# Side-chain replacements in a nanobody against a DUF5615 family PIN-like protein

The target was a bacterial DUF5615 family PIN-like protein.

Target sequence: MKFLIDECLSPDLVAIARRKGFYESTHITWLGLQSASDWTIVPRAVEDGYVIVTNNTTDFTSLVERETIHAGLVCLNIEPAHMSLNSQKCLFEYALEQLQGEEPINEVLDITLTDKGIRAVRYEWPSRS

Starting nanobody, numbered sequentially along the chain: QVQLVESGGGLVQAGGSLRLSCAASGFTSSDYIMAWYRQAPGKEREWVAAINSRDGETRYADSVKGRFTISRDNAKNTVYLQMNSLKPEDTAVYYCNVLIILPGGSVAEYWGQGTQVTVSA

Predicted starting complex, target first:
């Protein structure tokens, strides 16, 4: 399992992923994609087998829906007033605990920091009947 | 200015041993992860082993567990990969990597030029 950290999230999340054993994890800017559109990023991430990590849930869920198979999407929902390096790290560490080393193939792990704590929803995406 | 210099690659018979070295220079942080990756002909680069500078914790890919040992020279930013019981499928270019963790939560990644390891049957 390997993670691709979205441009708007701190590259320090790569250090967290690698310390947990996911040493092929990287950041968008290290692939030379720091100005690329999400339309360019998502197909490449899917082709290369990355679990995408983003704070832009709406755009990324719409884009991965177009793929026949994807390695998974992790969404870290943090209100702008609470956005910090610490909140990003906290939610990403929680996400890694929820995954238990299992690749979330065709799933979304949607994590939100609330005033009552961390709330997480995990679901198959796109939906299947 | 960060430089990673690999050495110790070569040709060895199956079942043999090699020791790779990676000397790192040009940074002052004591918080980093050094790792070895390899790329076989026609394959994607894959992670092999890593060592964390803070606690010395080591991790290994399943394909090399029990055969390879990563270690660090405590006096220098130098890491080693001891490769034992080598197999033809271990043939690859081996790359040194460092992930430097900077104060304030920034990180930077650097790669060496690679060293060839060839394991003959």
């Amino acid at each position: 399992m390997k993670f691709l950290i979205d441009e708007c999230l701190s590259p320090d999340l790569v250090a967290i992923a690698r310390r947990k054993g996911f040493y092929e994890s990287t950041h968008i800017t290290w692939l030379g994609l720091q100005s690329a559109s999400d339309w360019t990023i998502v197909p490449r991430a899917v082709e290369d087998g990355y679990v995408i990590v983003t704070n832009n849930t709406t755009d990324f869920t719409s884009l991965v829906e177009r793929e026949t198979i994807h390695a998974g999407l992790v969404c870290l929902n943090i209100e702008p007033a609470h956005m910090s390096l610490n909140s990003q790290k906290c939610l990403f560490e929680y996400a890694l605990e929820q995954l238990q080393g299992e690749e979330p193939i065709n799933e979304v792990l949607d994590i939100t920091l609330t005033d009552k704590g961390i709330r997480a929803v995990r679901y198959e995406w796109p939906s299947r009947s | 200015q960060v430089q990673l210099v690999e050495s110790g690659g070569g040709l060895v018979q199956a079942g043999g041993s090699l020791r790779l070295s990676c000397a790192a220079s040009g940074f002052t942080s004591s918080d980093y992860i050094m790792a070895w990756y390899r790329q076989a002909p026609g394959k994607e680069r894959e992670w092999v082993a890593a060592i964390n500078s803070r606690d010395g914790e080591t991790r290994y890919a399943d394909s090399v567990k029990g055969r390879f040992t990563i270690s660090r020279d405590n006096a220098k930013n130098t890491v080693y990969l001891q490769m034992n019981s080598l197999k033809p499928e271990d043939t690859a270019v081996y790359y040194c990597n460092v992930l430097i963790i900077l104060p304030g939560g920034s990180v930077a990644e650097y790669w060496g030029q690679g060293t060839q390891v060839t394991v003959s049957a």

All structures and outcomes came from comparing computed predictions, and none was measured.

## I33Q/R59F

The nanobody's I33, in CDR1, lay against target R19. Its R59, in CDR2, hydrogen-bonded to the backbone of target R19 and K20 and rested on Y23. The variant came out far behind the starting design in the prediction, with no reliable binding pose. Phenylalanine cannot supply arginine's hydrogen bonds, and glutamine made a nonpolar contact polar, so either replacement could have been responsible.

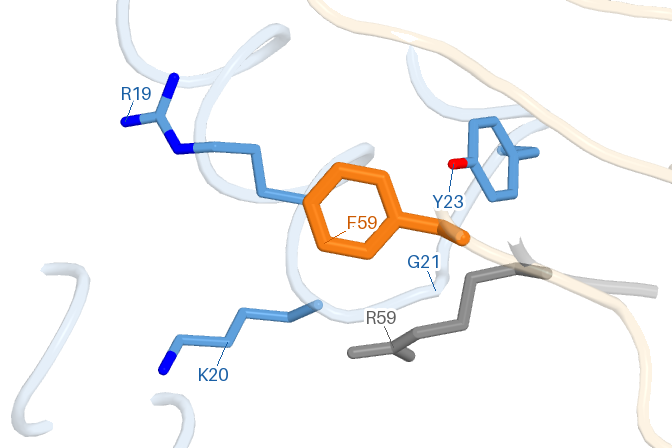
R59F, with the old side chain in gray, the new one in orange, and target R19, K20, G21 and Y23 in blue. Each close-up shows one of several predicted models, with close polar atoms joined by dashes; the discussion ignores those that don't recur across predictions.

## I33G/G105A

This variant removed the I33 side chain from beside target R19 and added a methyl group to CDR3's G105, which grazed target S10, D12 and L85. It fell far behind in the prediction and could not be placed with confidence. Glycine may have left a cavity or loosened CDR1, though its effect was not isolated.

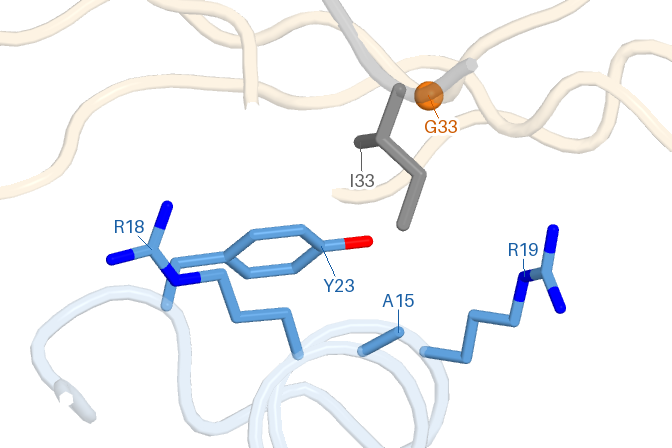
I33G, overlaid on the parent's pose, near target A15, R18, R19 and Y23.

## N52I/N97I/G105L

All three original residues made only faint contact: N52 in CDR2 with target R19, N97 in CDR3 with target R18, and G105 with target S10, D12 and L85. The prediction put the variant far behind, without a dependable pose. Hydrophobic side chains may have been poor neighbors for the target's charged groups.

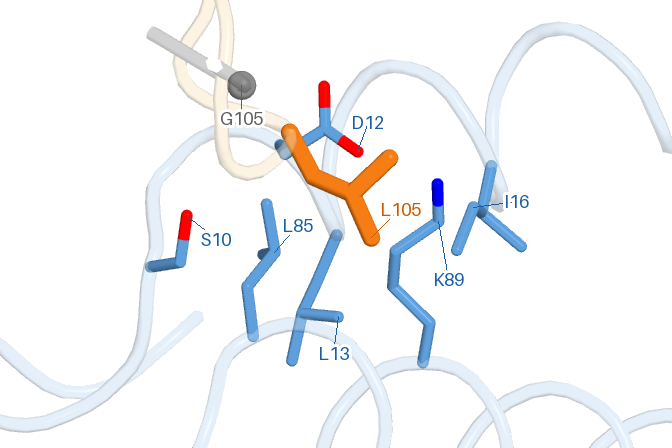
G105L on the parent's pose, with target residues including S10, D12 and L85.

## R54M/I101F

R54, in CDR2, held a positive charge close to the likewise positive target R19, while I101, in CDR3, brushed target A15 and R19. Together the replacements came out far behind in the prediction. No trustworthy complex emerged, so any benefit from removing the charge was apparently outweighed.

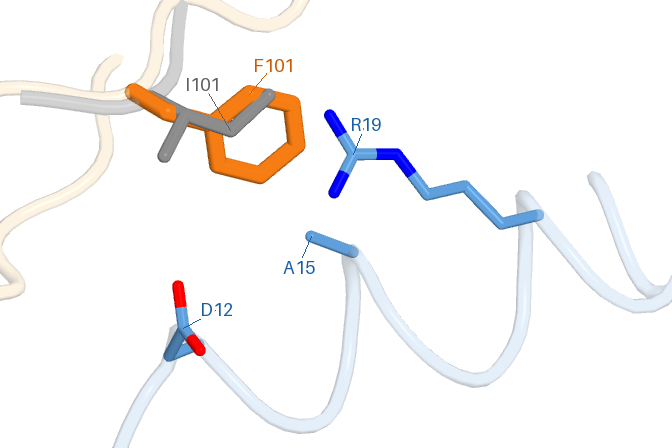
I101F from the double variant, laid onto the parent's pose beside target D12, A15 and R19.

## I101F

Here only I101, with its light contact to target A15 and R19, was replaced. This variant also landed far behind in the prediction, its pose uncertain. Phenylalanine was therefore enough to unsettle the starting design, which left the effect of R54M unknown.

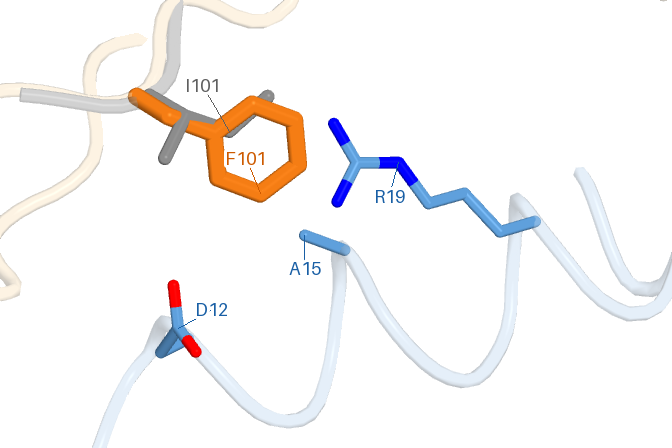
I101F alone, laid onto the parent's pose beside target D12, A15 and R19.

## D31K/I33Y/V107N

In CDR1, D31 formed a salt bridge with target R19, and I33 leaned on the same arginine. V107, in CDR3, nestled against target P11, D12 and W30. The variant trailed far behind in the prediction and lacked a credible pose. Charge reversal, added bulk and the loss of a nonpolar contact were all plausible causes.

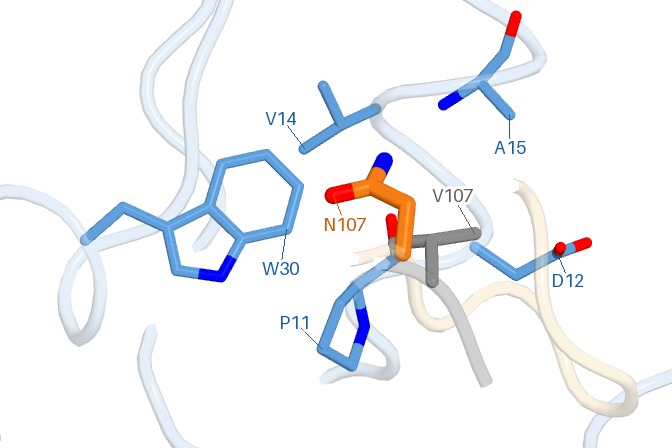
V107N superimposed on the parent's pose, among target P11, D12, V14, A15 and W30.

## I33F

A single replacement put an aromatic ring where I33 met target R19. In the prediction it came out far behind, with no well-defined placement. Since both residues are hydrophobic, the ring's size or shape was the likelier problem.

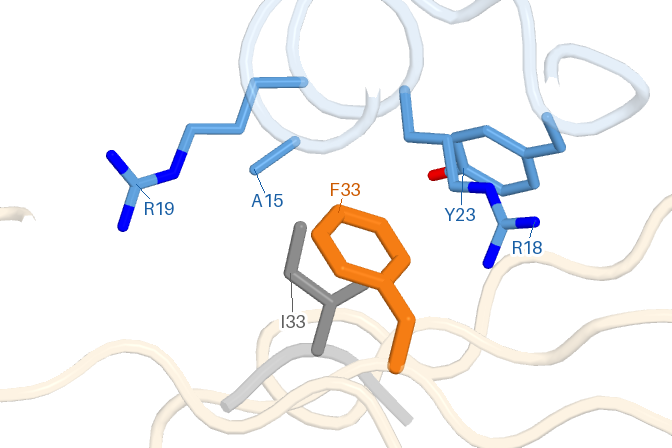
I33F with target A15, R18, R19 and Y23.

## E57S/L102R/E109L

Neither E57 in CDR2 nor L102 in CDR3 touched the target consistently, whereas CDR3's E109 formed a salt bridge with target R18 and lay against W30. The combination finished far behind in the prediction, and its position on the target was unresolved. Losing the salt bridge was the most obvious suspect, because leucine cannot pair with arginine's charge.

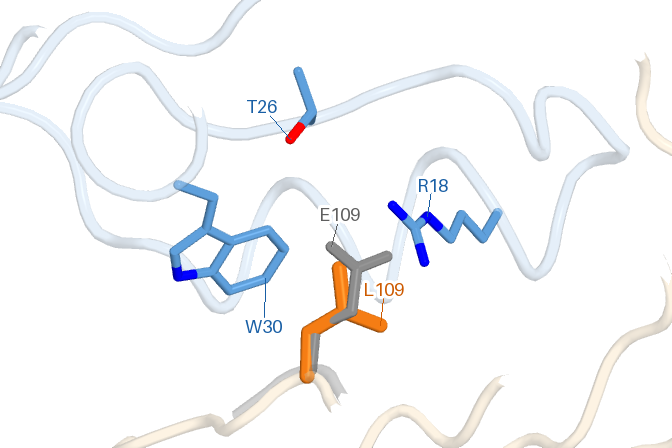
E109L overlaid on the parent's pose, near target R18, T26 and W30.

## L99R/V107N

These CDR3 residues covered a largely nonpolar patch, L99 contacting target V14, A15 and W30, and V107 contacting target P11, D12 and W30. Replacing both left the variant far behind in the prediction, without a reliable pose. Polar side chains probably suited the patch poorly, and the new arginine may also have repelled target R18.

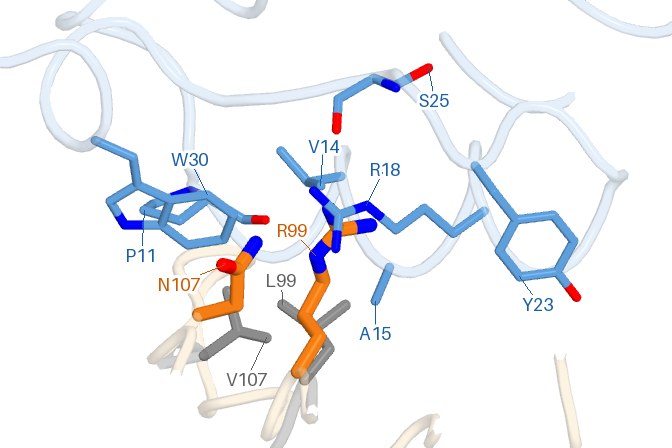
L99R/V107N on the parent's pose, with target residues including P11, V14, A15, R18 and W30.

## I101L/G105T/E109V

I101 skimmed target A15 and R19, G105 skimmed target S10, D12 and L85, and E109 paired with target R18 while resting on W30. The prediction placed this variant far behind and gave no convincing complex. As with E109L, the acid facing R18 was gone, but accompanying replacements again prevented a firm attribution.

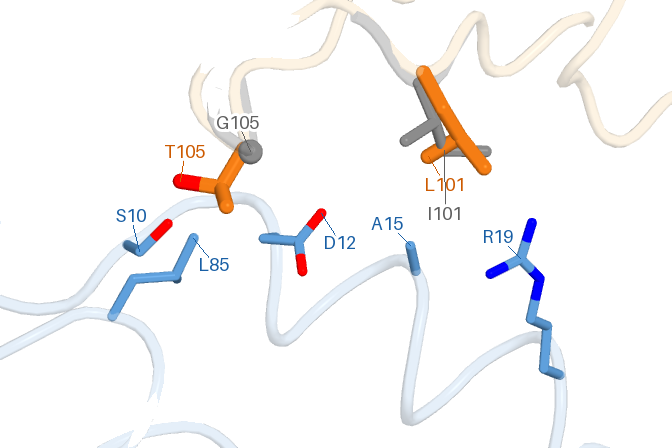
I101L and G105T laid onto the parent's pose, near target S10, D12, A15, R19 and L85.

## D31E/L99Y/G104V

D31 was salt-bridged to target R19, L99 sat against target V14, A15 and W30, and G104 in CDR3 just reached target L85. This variant came out far behind in the prediction, with its placement in doubt. Every replacement added size, so crowding was possible, as was a change in loop shape after the loss of glycine.

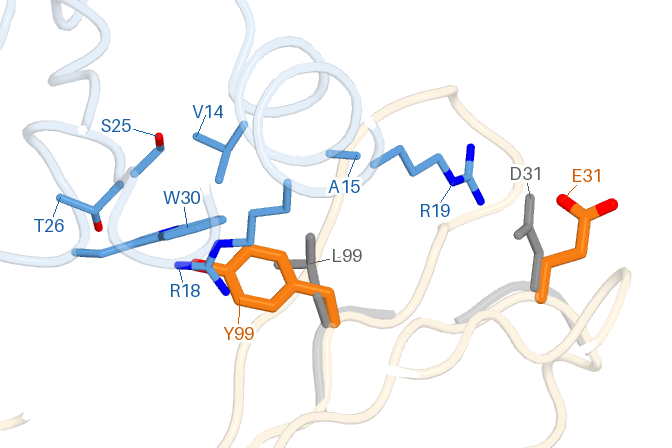
D31E and L99Y on the parent's pose, with target residues including V14, A15, R19 and W30.

## I101W

Tryptophan took the place of I101, which lightly touched target A15 and R19. The variant ended far behind in the prediction and had no dependable pose. Together with I101F, this suggested that the position accommodated aromatic rings poorly.

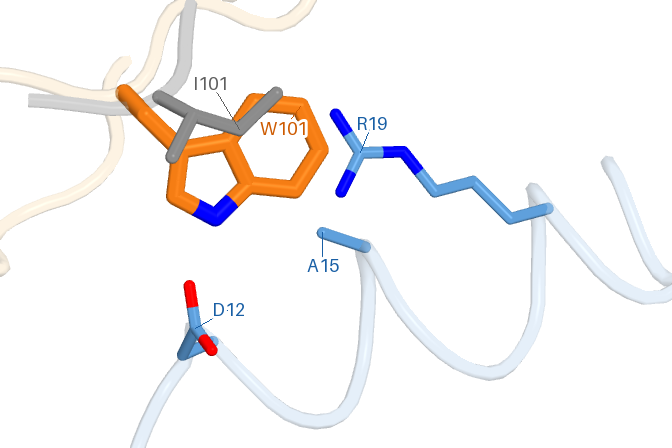
I101W superimposed on the parent's pose, beside target D12, A15 and R19.

## R54E

This replacement reversed the charge of the nanobody's R54, which sat close to target R19. It came out ahead in the prediction and became the parent sequence. E54 made no consistent contact with the target, and the nanobody's I33 drew back from its close contact with R19. The gain therefore probably reflected relief of repulsion, which can help without any new salt bridge forming.

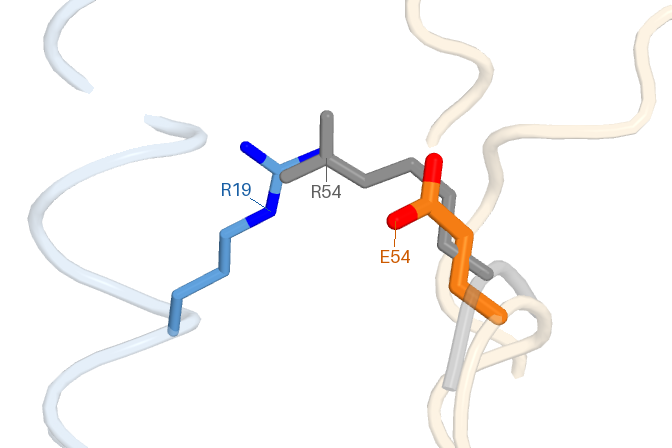
R54E with target R19.

## I33N/G105K/E109D

In the new parent, I33 only grazed target A15, R18, R19 and Y23, and G105 grazed target S10, D12 and L85. E109 still engaged target R18 and W30. The variant dropped far behind in the prediction and could not be placed reliably. Aspartate kept the charge but may have been too short to reach R18; a polar residue at position 33 was another possible cause.

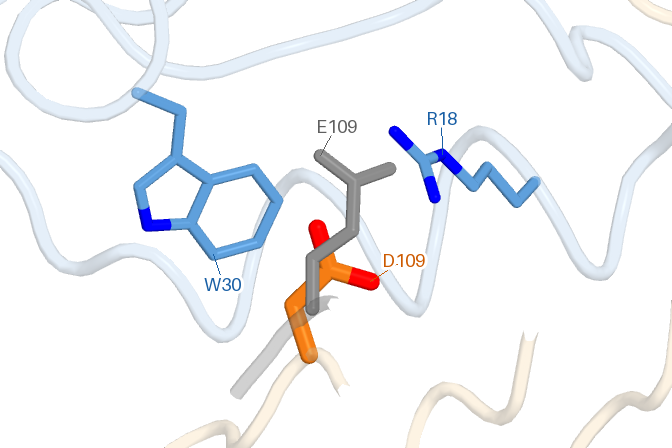
E109D with target R18 and W30.

## N52D/G105R

N52 lay at the fringe of target R19, and G105 at the fringe of target S10, D12 and L85. The prediction put this pair ahead, and both replacements joined R54E in the parent sequence.

D52 formed a salt bridge with target R19, while R105 made only glancing contact with target D12. The nanobody's I33 settled back against R19, and its L99 gained contact with target R18. The new salt bridge was the clearest explanation, although attraction between R105 and D12 could have contributed, and neither replacement was tested alone.

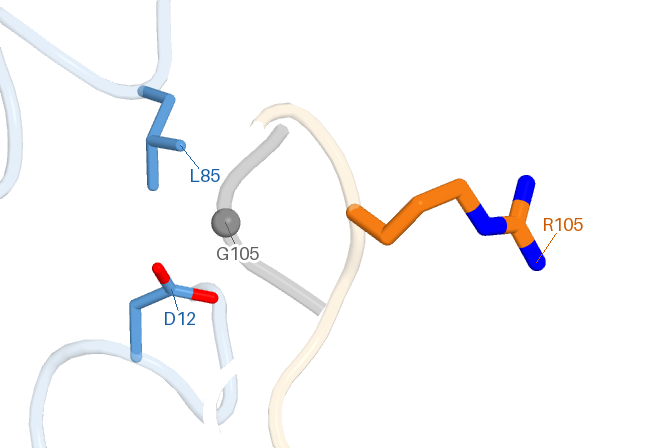
G105R with target D12 and L85.

## I101F

By now I101 sat snugly against target A15, and phenylalanine was introduced in this altered setting. The variant came out behind the parent sequence in the prediction. F101 contacted both target A15 and R19, and the nanobody's framework Y37 gained a hydrogen bond to target R18. These added contacts did not explain the setback, which was milder than in the starting design but again suggested a poor fit for a ring.

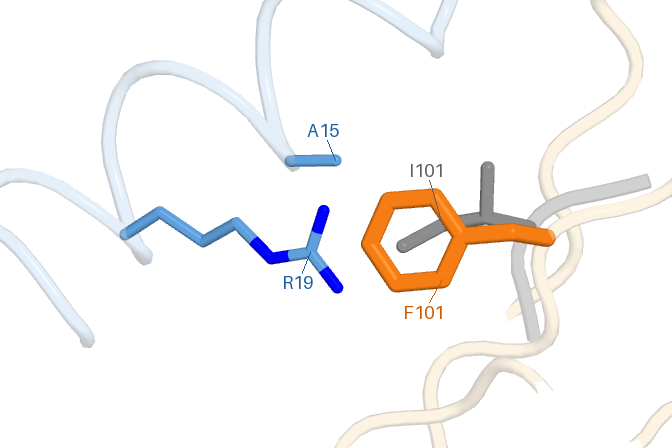
I101F with target A15 and R19.

## Y32W

Y32, in CDR1, made marginal contact with target R19. With tryptophan there, the variant came out about level in the prediction and was not carried forward. W32 touched R19 just as lightly, and the nanobody's L99 picked up contact with target V14. Position 32 seemed too peripheral for the larger ring to matter.

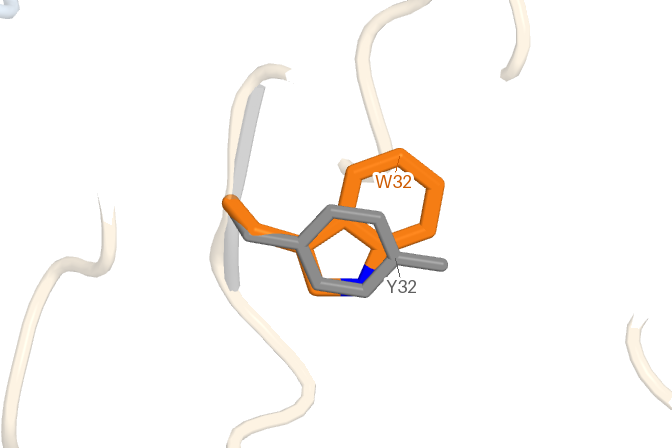
Y32W, with no target residue close enough to be drawn.

## I33L/I100L/L102R

I33 rested on target R19, while I100 and L102 in CDR3 had no persistent contact with the target. This variant moved ahead in the prediction, and all three replacements were kept.

L33 now lay against target R18 and Y23, whereas L100 and R102 still made no lasting contact. Leucine has isoleucine's size and nonpolar character but branches differently, which may have improved the fit where phenylalanine had been too bulky. Indirect effects of the two CDR3 replacements could not be excluded.

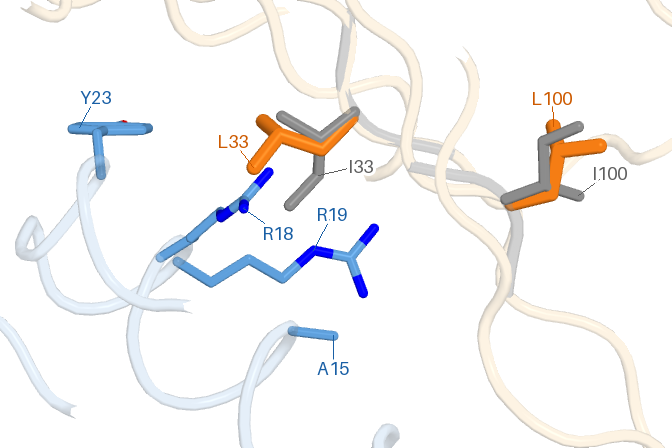
I33L and I100L with target A15, R18, R19 and Y23.

## The final design

The best design carried I33L/N52D/R54E/I100L/L102R/G105R. It came out far ahead of the starting nanobody in the prediction, with a confidently modelled interface.

Final sequence: QVQLVESGGGLVQAGGSLRLSCAASGFTSSDYLMAWYRQAPGKEREWVAAIDSEDGETRYADSVKGRFTISRDNAKNTVYLQMNSLKPEDTAVYYCNVLLIRPGRSVAEYWGQGTQVTVSA

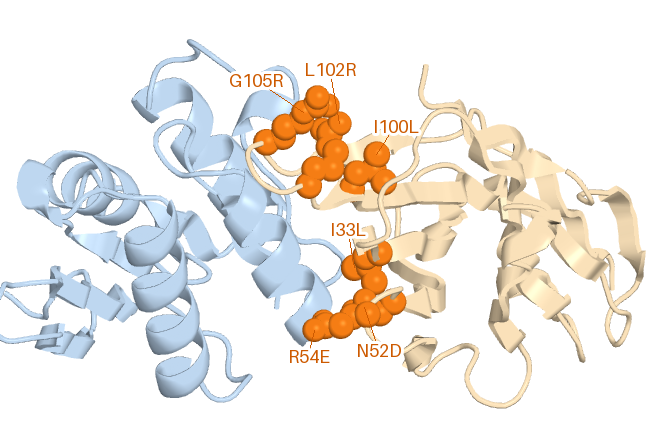
The final complex, with the target in pale blue, the nanobody in pale orange, and side chains that differ from the start as orange spheres.

## What the predictions favored against this target

The predictions favored acidic side chains around the target's helical arginines, R18 and R19. The nanobody's D31 and D52 paired with R19, while its E109 paired with R18 and its N97 added a hydrogen bond to that arginine. Nearby, glutamate was preferred to arginine at nanobody position 54, the only gain traced to a single replacement.

They also favored medium-sized aliphatic side chains over the target's nonpolar surface. The nanobody's L99, I101 and V107 together covered target P11, A15 and W30, with S106 also resting on P11 and the V107 backbone hydrogen-bonding to target D12. Target Y23 was surrounded by the nanobody's L33, Y37, W47, A50 and R59, of which Y37 and R59 also hydrogen-bonded to the target backbone. Framework E44 formed a salt bridge with target K2, although it sat near the like charge of target D48.

The clearest things to avoid were aromatic rings at nanobody positions 33 and 101, which fell behind even as single replacements. Variants that put glycine or a polar residue at position 33, or altered D31, R59, N97, L99, V107 or E109, also fared badly, though always in combination with other changes. On that less direct evidence, the predictions favored preserving these contacts and matching the target's charges around them.